# Mutating a nanobody against a DUF4435 protein

The target was a DUF4435 domain-containing protein from Campylobacterales.

Target sequence: MRIILHEGKDDKKYIKRICKEFNIKVSDDNFYEMGDKSSFFKENSSAYEYIKNNPRVSKILFVLDADYEKNDSKYGGYDNCEREIIKIRNNLKLFDISDYCITCNPNTKDGYFETLFFSCVPDDLKKCYNEFMTCSGFKEKENYKTIMTKLHELSSPSKPYDYEHPNFEDIVEKLKNLFKEEN

Starting nanobody, numbered sequentially along its chain: QVQLVETGGGLVQPGGSLRLSCTASGYTFGDYGMNWVRQAPGKGLEWLSGIRSDGSYTYYVDSVKGRFTISRDNAKNTLYLQMNSLQPDDTAVYFCARGSTITLSDGFFAYWGQGTQVTVSS

Backbone model:
């Protein structure tokens, strides 16, 4: 059984879209919601107890946001996040059956899963969306990133994202490898 | 075809040093992060160190920090591990492994070598 550890409900939705684009078959049983980013780095998180007690789990993919170092000096930003996910994988003896993807803009190495999607959206469209989010007051909402992605998807309904863009190569390759059959 | 070949292992006394090499072929070496992992007798794999494709960032687990140094020469398609102050607990088969273009670690081991034995014994 192959498991994707992800932070929240929106991450699951985004991963399912990528899997559908590349004909990667997934079910709800392949997803485990961590709830928050800090749960990835706690050895006693319920996900790790579930994995320990489920001998059917054979491969694991960690999918977590980079965020920003300014928001969290320990776990925020790509380098801190990578250091800590490597540490937890080693401490839990999961290194040889797991991989990770840190979702962000790959060029800046900061941000979120939504930032990855928006890294290939034209700058003039992003400018329009940011102006709307500001004047509407939606930029102040807790779910502002989700609102912004919905705005773009309504604006460009037939092909909102180019999953062949190089910025998606890491997560796509790792999802393919997660579900790849043994030799 | 991706190939990784580790060399430089051997028998060494406690406190000694070894330098491991990993020669890469079949891909653009300079585009990928590279890693060292080891497997002690009867133990699971342990990720020791990683280096970004351009060498700008290195990572070490606490147990080897200060004793081991990862480096790369992209012109020679070669990854190195300088191991100093070796102890019996460092006895293992040492592997190099290719990361992705972005991440240091590829834990599924799609591309790794056959390994080189390091034995630390008096």
């Amino acid at each position: 059984m192959r498991i994707i550890l992800h932070e929240g409900k929106d991450d699951k939705k985004y991963i399912k879209r990528i899997c559908k684009e590349f004909n990667i078959k997934v079910s709800d049983d392949n997803f485990y919601e961590m709830g928050d980013k800090s749960s990835f780095f706690k050895e006693n998180s319920s996900a790790y107890e579930y994995i320990k007690n489920n001998p059917r789990v054979s491969k694991i993919l960690f999918v977590l946001d980079a965020d920003y170092e300014k928001n969290d000096s320990k776990y925020g930003g790509y380098d801190n996040c990578e250091r800590e996910i490597i540490k937890i994988r080693n401490n839990l003896k999961l290194f040889d059956i797991s991989d990770y993807c840190i979702t962000c803009n790959p060029n800046t190495k900061d941000g979120y899963f939504e930032t990855l999607f928006f890294s290939c959206v034209p700058d003039d469209l992003k400018k329009c969306y940011n102006e709307f989010m500001t004047c509407s007051g939606f930029k102040e909402k807790e779910n502002y990133k989700t609102i912004m992605t919905k705005l773009h998807e309504l604006s460009s309904p037939s092909k909102p994202y180019d999953y062949e863009h190089p910025n998606f190569e890491d997560i796509v390759e790792k999802l393919k490898n997660l579900f790849k059959e043994e030799n | 075809q991706v190939q990784l070949v580790e060399t430089g292992g051997g028998l060494v006394q406690p406190g000694g040093s070894l330098r491991l090499s990993c020669t890469a072929s079949g891909y653009t070496f300079g585009d990928y992060g590279m890693n060292w992992v080891r497997q002690a007798p009867g133990k699971g794999l342990e990720w020791l160190s990683g280096i970004r494709s351009d060498g700008s960032y290195t990572y070490y687990v606490d147990s080897v920090k200060g004793r081991f140094t990862i480096s790369r020469d992209n012109a020679k398609n070669t990854l190195y591990l300088q191991m100093n102050s070796l102890q019996p607990d460092d006895t293992a088969v040492y592997f190099c492994a290719r990361g992705s273009t972005i991440t240091l670690s590829d834990g599924f081991f799609a591309y790794w070598g056959q390994g080189t034995q390091v034995t630390v014994s008096s």

All structures and binding effects below, however plausible, were computed rather than measured.

## D106V

D106V, in the binder's CDR3 loop, was computed to be about neutral. The aspartate had sat near the like charge of target D99, whereas valine rested against target F95. Relief of that repulsion may have been offset elsewhere: binder I102 lost its packing against target Y78, and binder F109 traded target F95 for N177 and K180. The starting design remained the template, the best design so far and the basis for the next candidate.

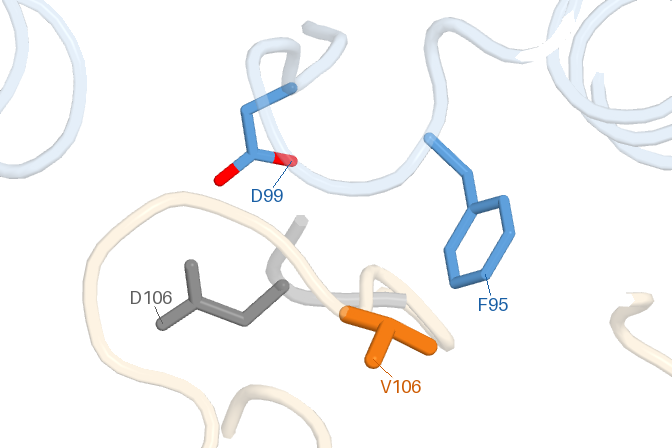
D106V near target F95 and D99, with the old side chain gray, the new one orange and target residues blue. Dashes in these pictures mark polar contacts in a single prediction; the text counts only contacts that most of the models share.

## S105Q+D106H

The CDR3 pair S105Q+D106H was expected to hurt binding greatly. Binder S105 had hydrogen-bonded to target R89 and lain against target Y100, which its backbone also bonded. The candidate could not be placed reliably on the target. Glutamine may have been too long for the serine's niche, though histidine could have contributed.

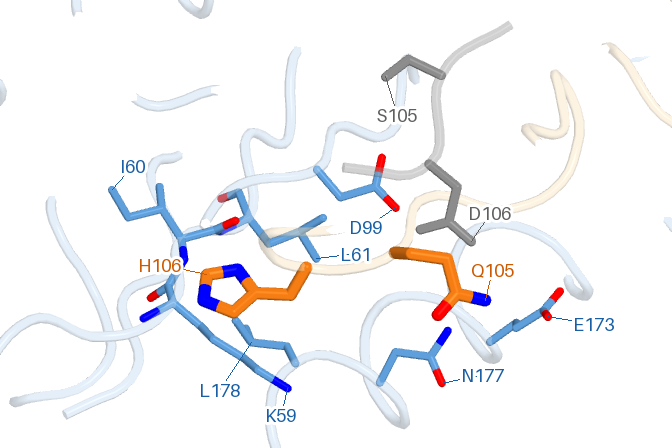
S105Q+D106H overlaid on the template's pose, with target residues including K59, D99 and N177.

## S100L

S100L was computed to be highly unfavorable. In the template, this CDR3 serine hydrogen-bonded to target D170. Leucine has no hydroxyl and would bring nonpolar bulk toward a carboxylate, which may explain why no dependable complex emerged.

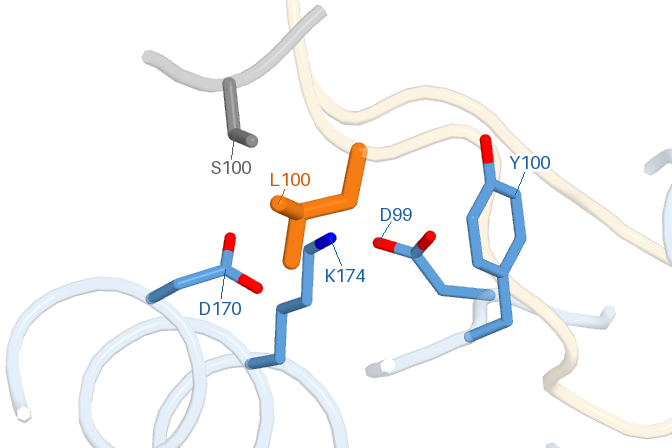
S100L overlaid on the template's pose, with target D99, Y100, D170 and K174.

## S105R

On its own, S105R was expected to hurt badly. The serine's contacts with target R89 and Y100 gave way to an uncertain binding mode. Arginine probably crowded the site while setting a positive charge beside that of R89.

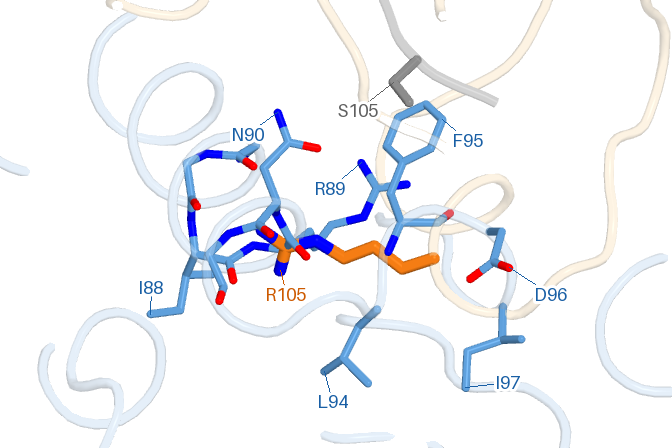
S105R overlaid on the template's pose, with target residues including I86, R89 and F95.

## F108Q

A large unfavorable effect was computed for F108Q. This CDR3 phenylalanine had nestled among target K59, I97, S98, D99, N177 and L178. Flexible, polar glutamine was likely a poor substitute for a broad ring covering that surface, and the candidate's placement was unresolved.

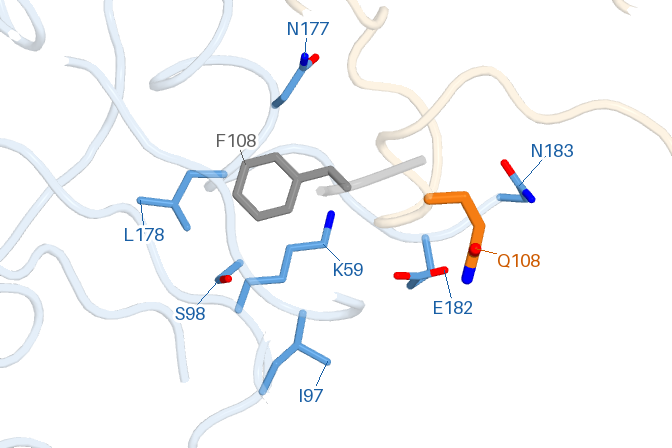
F108Q overlaid on the template's pose, with target residues including K59, I97 and L178.

## Y57H+S105I

Y57H+S105I was expected to hurt severely. Binder Y57, in CDR2, had leaned on target D79, and binder S105 had bonded to target R89. No trustworthy structure showed what replaced these contacts. Branched isoleucine lacks serine's hydroxyl and small size, a plausible cause, but its effect could not be separated from the histidine's.

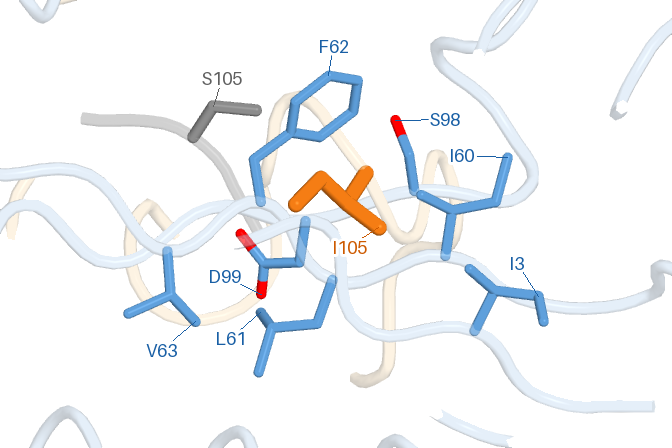
S105I overlaid on the template's pose, with target residues including I60, S98 and D99.

## I102D

The CDR3 mutation I102D was computed to be very unfavorable. Isoleucine had touched target Y78, P106 and D170, with a hydrogen bond from its backbone to Y78. The new geometry was uncertain, but an aspartate here may have been repelled by D170.

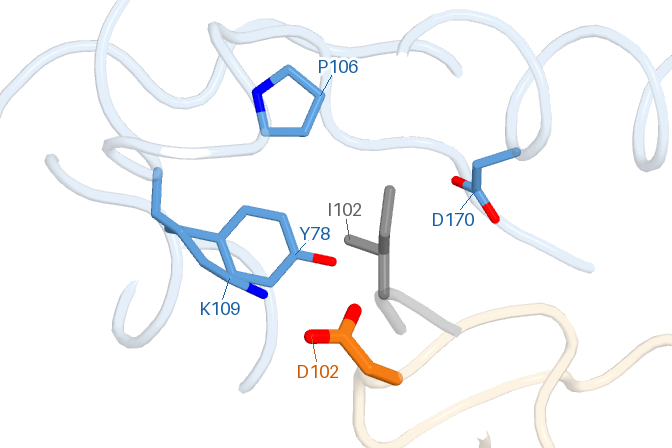
I102D overlaid on the template's pose, with target Y78, P106, K109 and D170.

## D106Y+F108I

Together, D106Y+F108I were expected to hurt greatly. They removed a charge near target D99 and the ring that reached from target K59 to L178, leaving no convincing fit. Since valine had been tolerated at binder position 106, the lost ring was the likelier cause, although tyrosine's bulk may also have mattered.

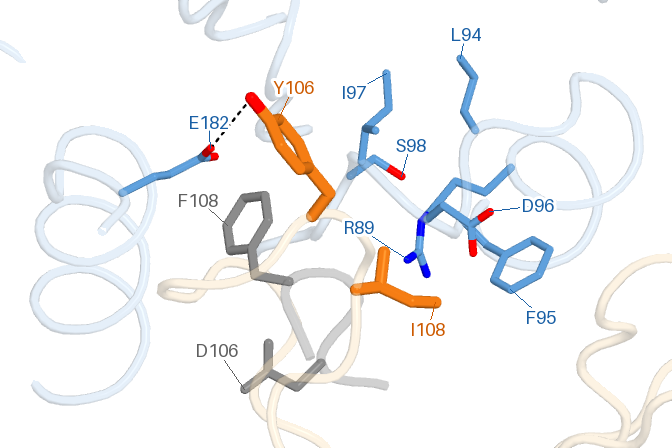
D106Y+F108I with target residues including R89, F95 and I97.

## T103S

T103S was computed to be favorable, and this candidate became the template. Like threonine, the CDR3 serine lay against target Y100 and hydrogen-bonded to target K174, while neighboring binder I102 gained contact with target K109. Dropping a methyl group may have let the loop settle, though such similar contacts did not clearly explain the gain.

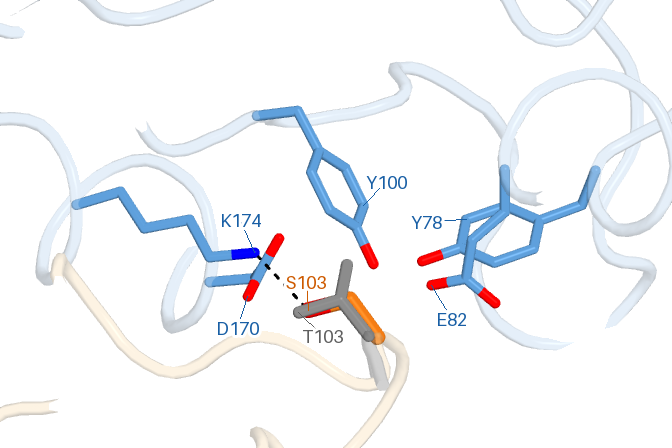
T103S with target Y78, E82, Y100, D170 and K174.

## Y57I+I102N

Y57I+I102N was expected to help, and both mutations joined T103S in the template. Binder I57 kept the contact with target D79. Binder N102 gave up isoleucine's contacts with target Y78, P106 and D170, and now met target K109 through a backbone hydrogen bond.

Further along CDR3, S103 came against target Y78, S105 took over its hydrogen bond to target K174, and D106 formed a salt bridge with target R89. This rearrangement may have supplied the benefit, but neither mutation was tested alone. The acceptance of neutral asparagine suggested that charge had been the trouble with I102D.

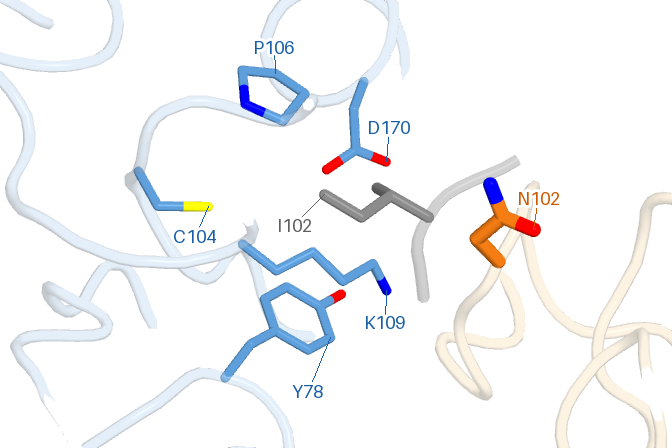
I102N with target Y78, C104, P106, K109 and D170.

## L104K+F108K

The double mutation L104K+F108K was computed to be strongly unfavorable. Binder L104 had lain against target E82 and I86, its backbone bonded to E82, while binder F108 covered a patch including target I60, I97 and L178. No reliable complex was obtained, perhaps because burying charged lysines in place of these hydrophobic groups was too costly.

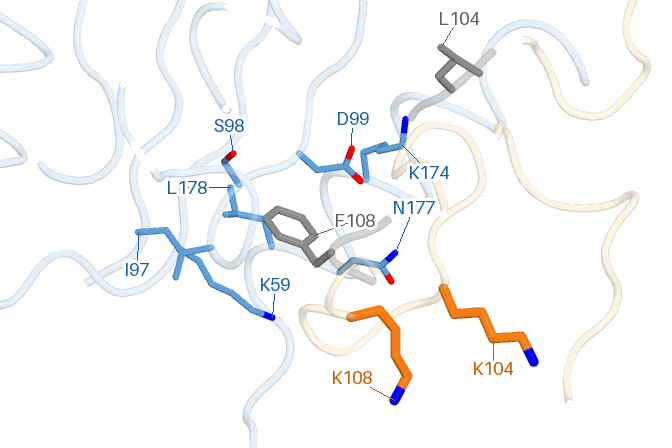
L104K+F108K with target residues including K59, I97, K174 and L178.

## Y59W+F109L

A favorable effect was computed for Y59W+F109L, and both were carried into the template. In CDR2, Y59 had touched target R83 and hydrogen-bonded to the backbone of target D79. Tryptophan lost that bond but spread across target D79, E82 and R83. In CDR3, L109 kept phenylalanine's contact with target F95 but not D96. The wider indole ring may have covered the target helix better, though the gain belonged to the pair.

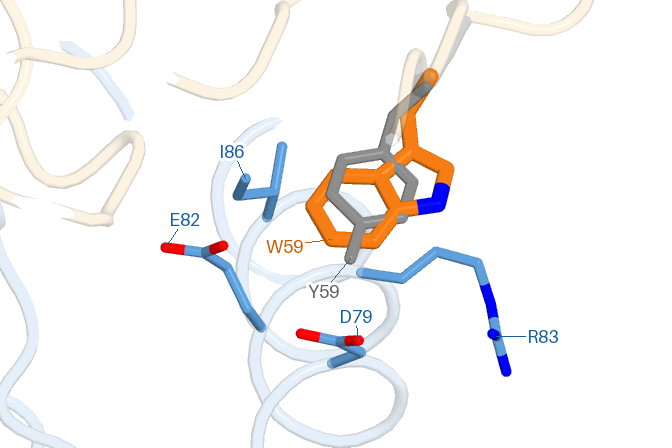
Y59W with target D79, E82, R83 and I86.

## S100Y+L104Y

S100Y+L104Y was expected to hurt substantially. Binder S100 by now only grazed target D170 and K174, while binder L104 still fitted against target E82 and I86. The candidate had no well-defined position on the target, suggesting that the loop lacked room for one or both rings.

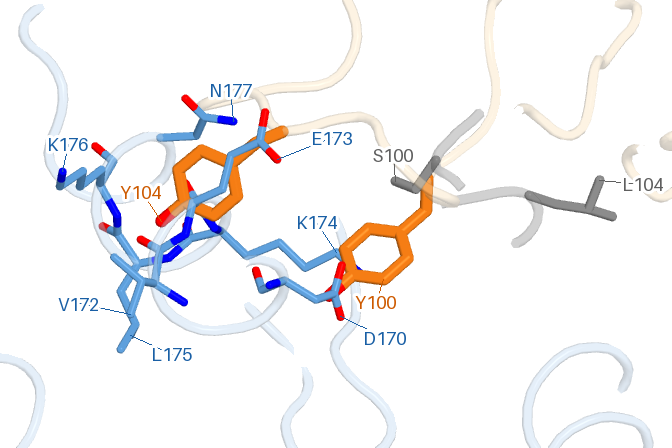
S100Y+L104Y overlaid on the template's pose, with target residues including D170, K174 and N177.

## S103E

S103E was computed to be sharply unfavorable. The serine in this template hydrogen-bonded to target Y78 and E82. Glutamate touched Y78 and gained a salt bridge with target K109, but lost those hydrogen bonds and brought its negative charge close to E82. The costs apparently outweighed the new ion pair.

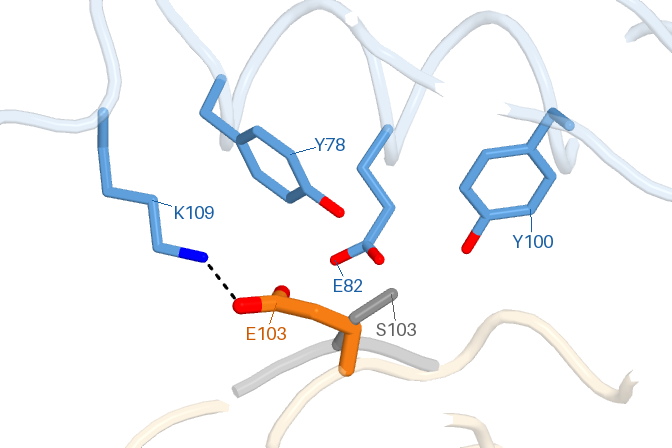
S103E with target Y78, E82, Y100 and K109.

## D106Q+G107K

D106Q+G107K was expected to hurt markedly. Binder D106 had paired with target R89 and touched F95, and the backbone of binder G107 had bonded to target D99. The new arrangement was too uncertain to read. Glutamine could not keep the salt bridge, and lysine may have disturbed a loop shape that relied on glycine's flexibility.

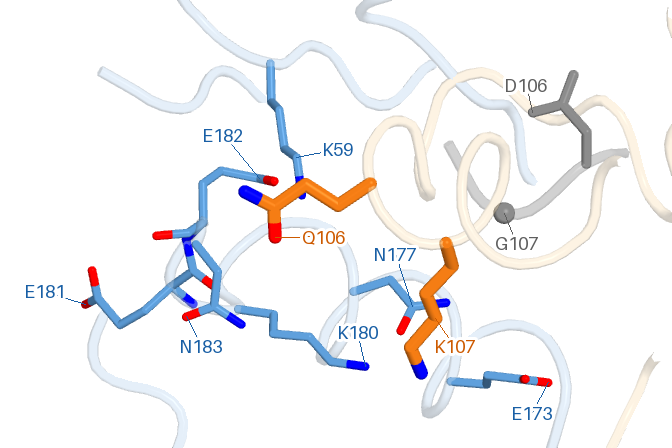
D106Q+G107K overlaid on the template's pose, with target residues including K59, E173 and N177.

## N102I+L109G

For N102I+L109G, the computed effect was highly unfavorable. Binder N102 had made a backbone hydrogen bond to target K109, and binder L109 had met target F95; the candidate yielded no credible complex. Isoleucine had served at position 102 in earlier templates, so suspicion fell more on glycine, which removes packing surface and loosens a backbone.

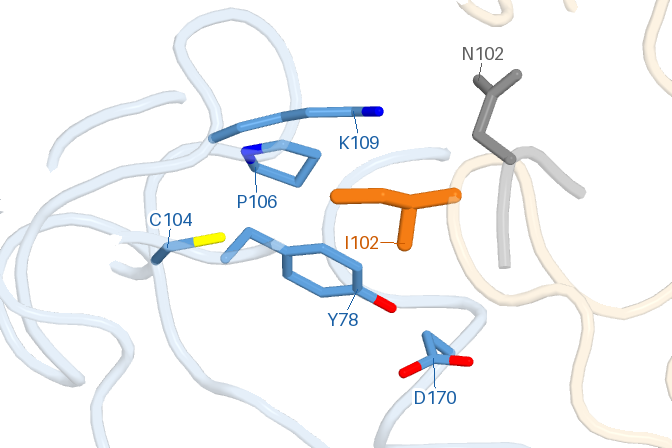
N102I with target Y78, C104, P106, K109 and D170.

## D106N+L109R

D106N+L109R was expected to hurt greatly. Binder N106 lost the salt bridge to target R89, binder R109 merely brushed target D96, and neither retained close packing with target F95. A regained hydrogen bond between binder S100 and target D170 seemingly could not compensate.

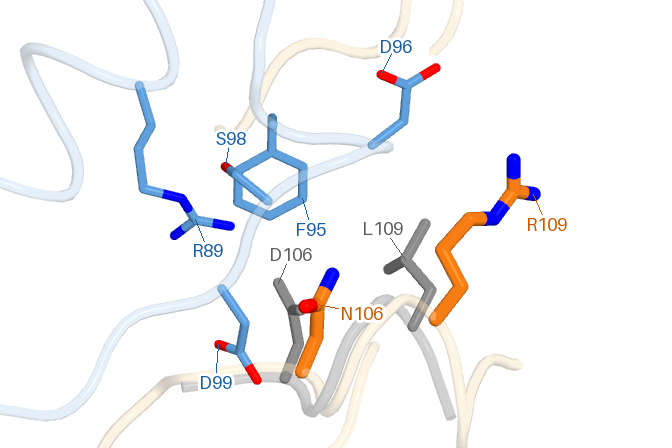
D106N+L109R with target R89, F95, D96, S98 and D99.

## Y57I+Y59W+I102N+T103S+F109L

The top-ranked design carried these five mutations. It was computed to be far more favorable than the start, with a confidently modelled interface.

Final sequence: QVQLVETGGGLVQPGGSLRLSCTASGYTFGDYGMNWVRQAPGKGLEWLSGIRSDGSITWYVDSVKGRFTISRDNAKNTLYLQMNSLQPDDTAVYFCARGSTNSLSDGFLAYWGQGTQVTVSS

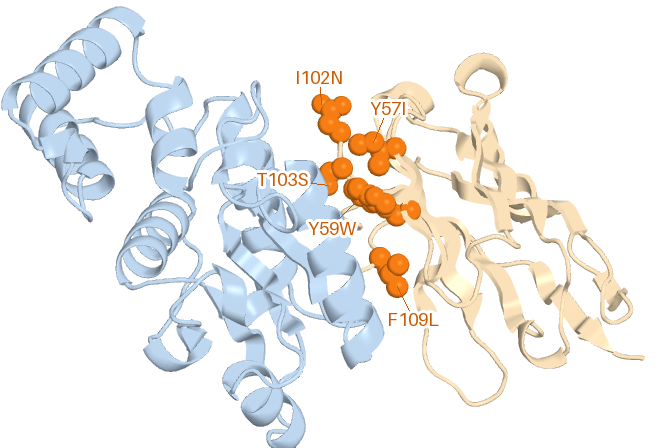
The whole final complex, with the target pale blue, the binder pale orange and side chains that differ from the start as orange spheres.

## What this target wants from a binder

The predictions favored an interface carried largely by CDR3, with an aromatic F108 on the target patch around I97 and L178, an aliphatic L104 against target E82 and I86, and a hydrophobic residue at 109 on target F95. Framework V37 and W47 also met F95, and CDR2 R52 formed salt bridges with target D79 and E82, although these three were never varied.

Small polar side chains were preferred within the loop: serine at 100, at 103 facing target Y78 and E82, and at 105 among target D99, Y100 and K174. Binder I57 with N102, and W59 with L109, were favored as pairs. Binder D106 ended up bridging to target R89, though valine had been tolerated there in the starting design.

The predictions argued against bulk at binder positions 100 and 105, negative charge at 102 or 103, and loss of the ring at 108. With less certainty, because the mutations came in pairs, they also disfavored lysine or tyrosine at 104, lysine in place of G107, and glycine or arginine at 109.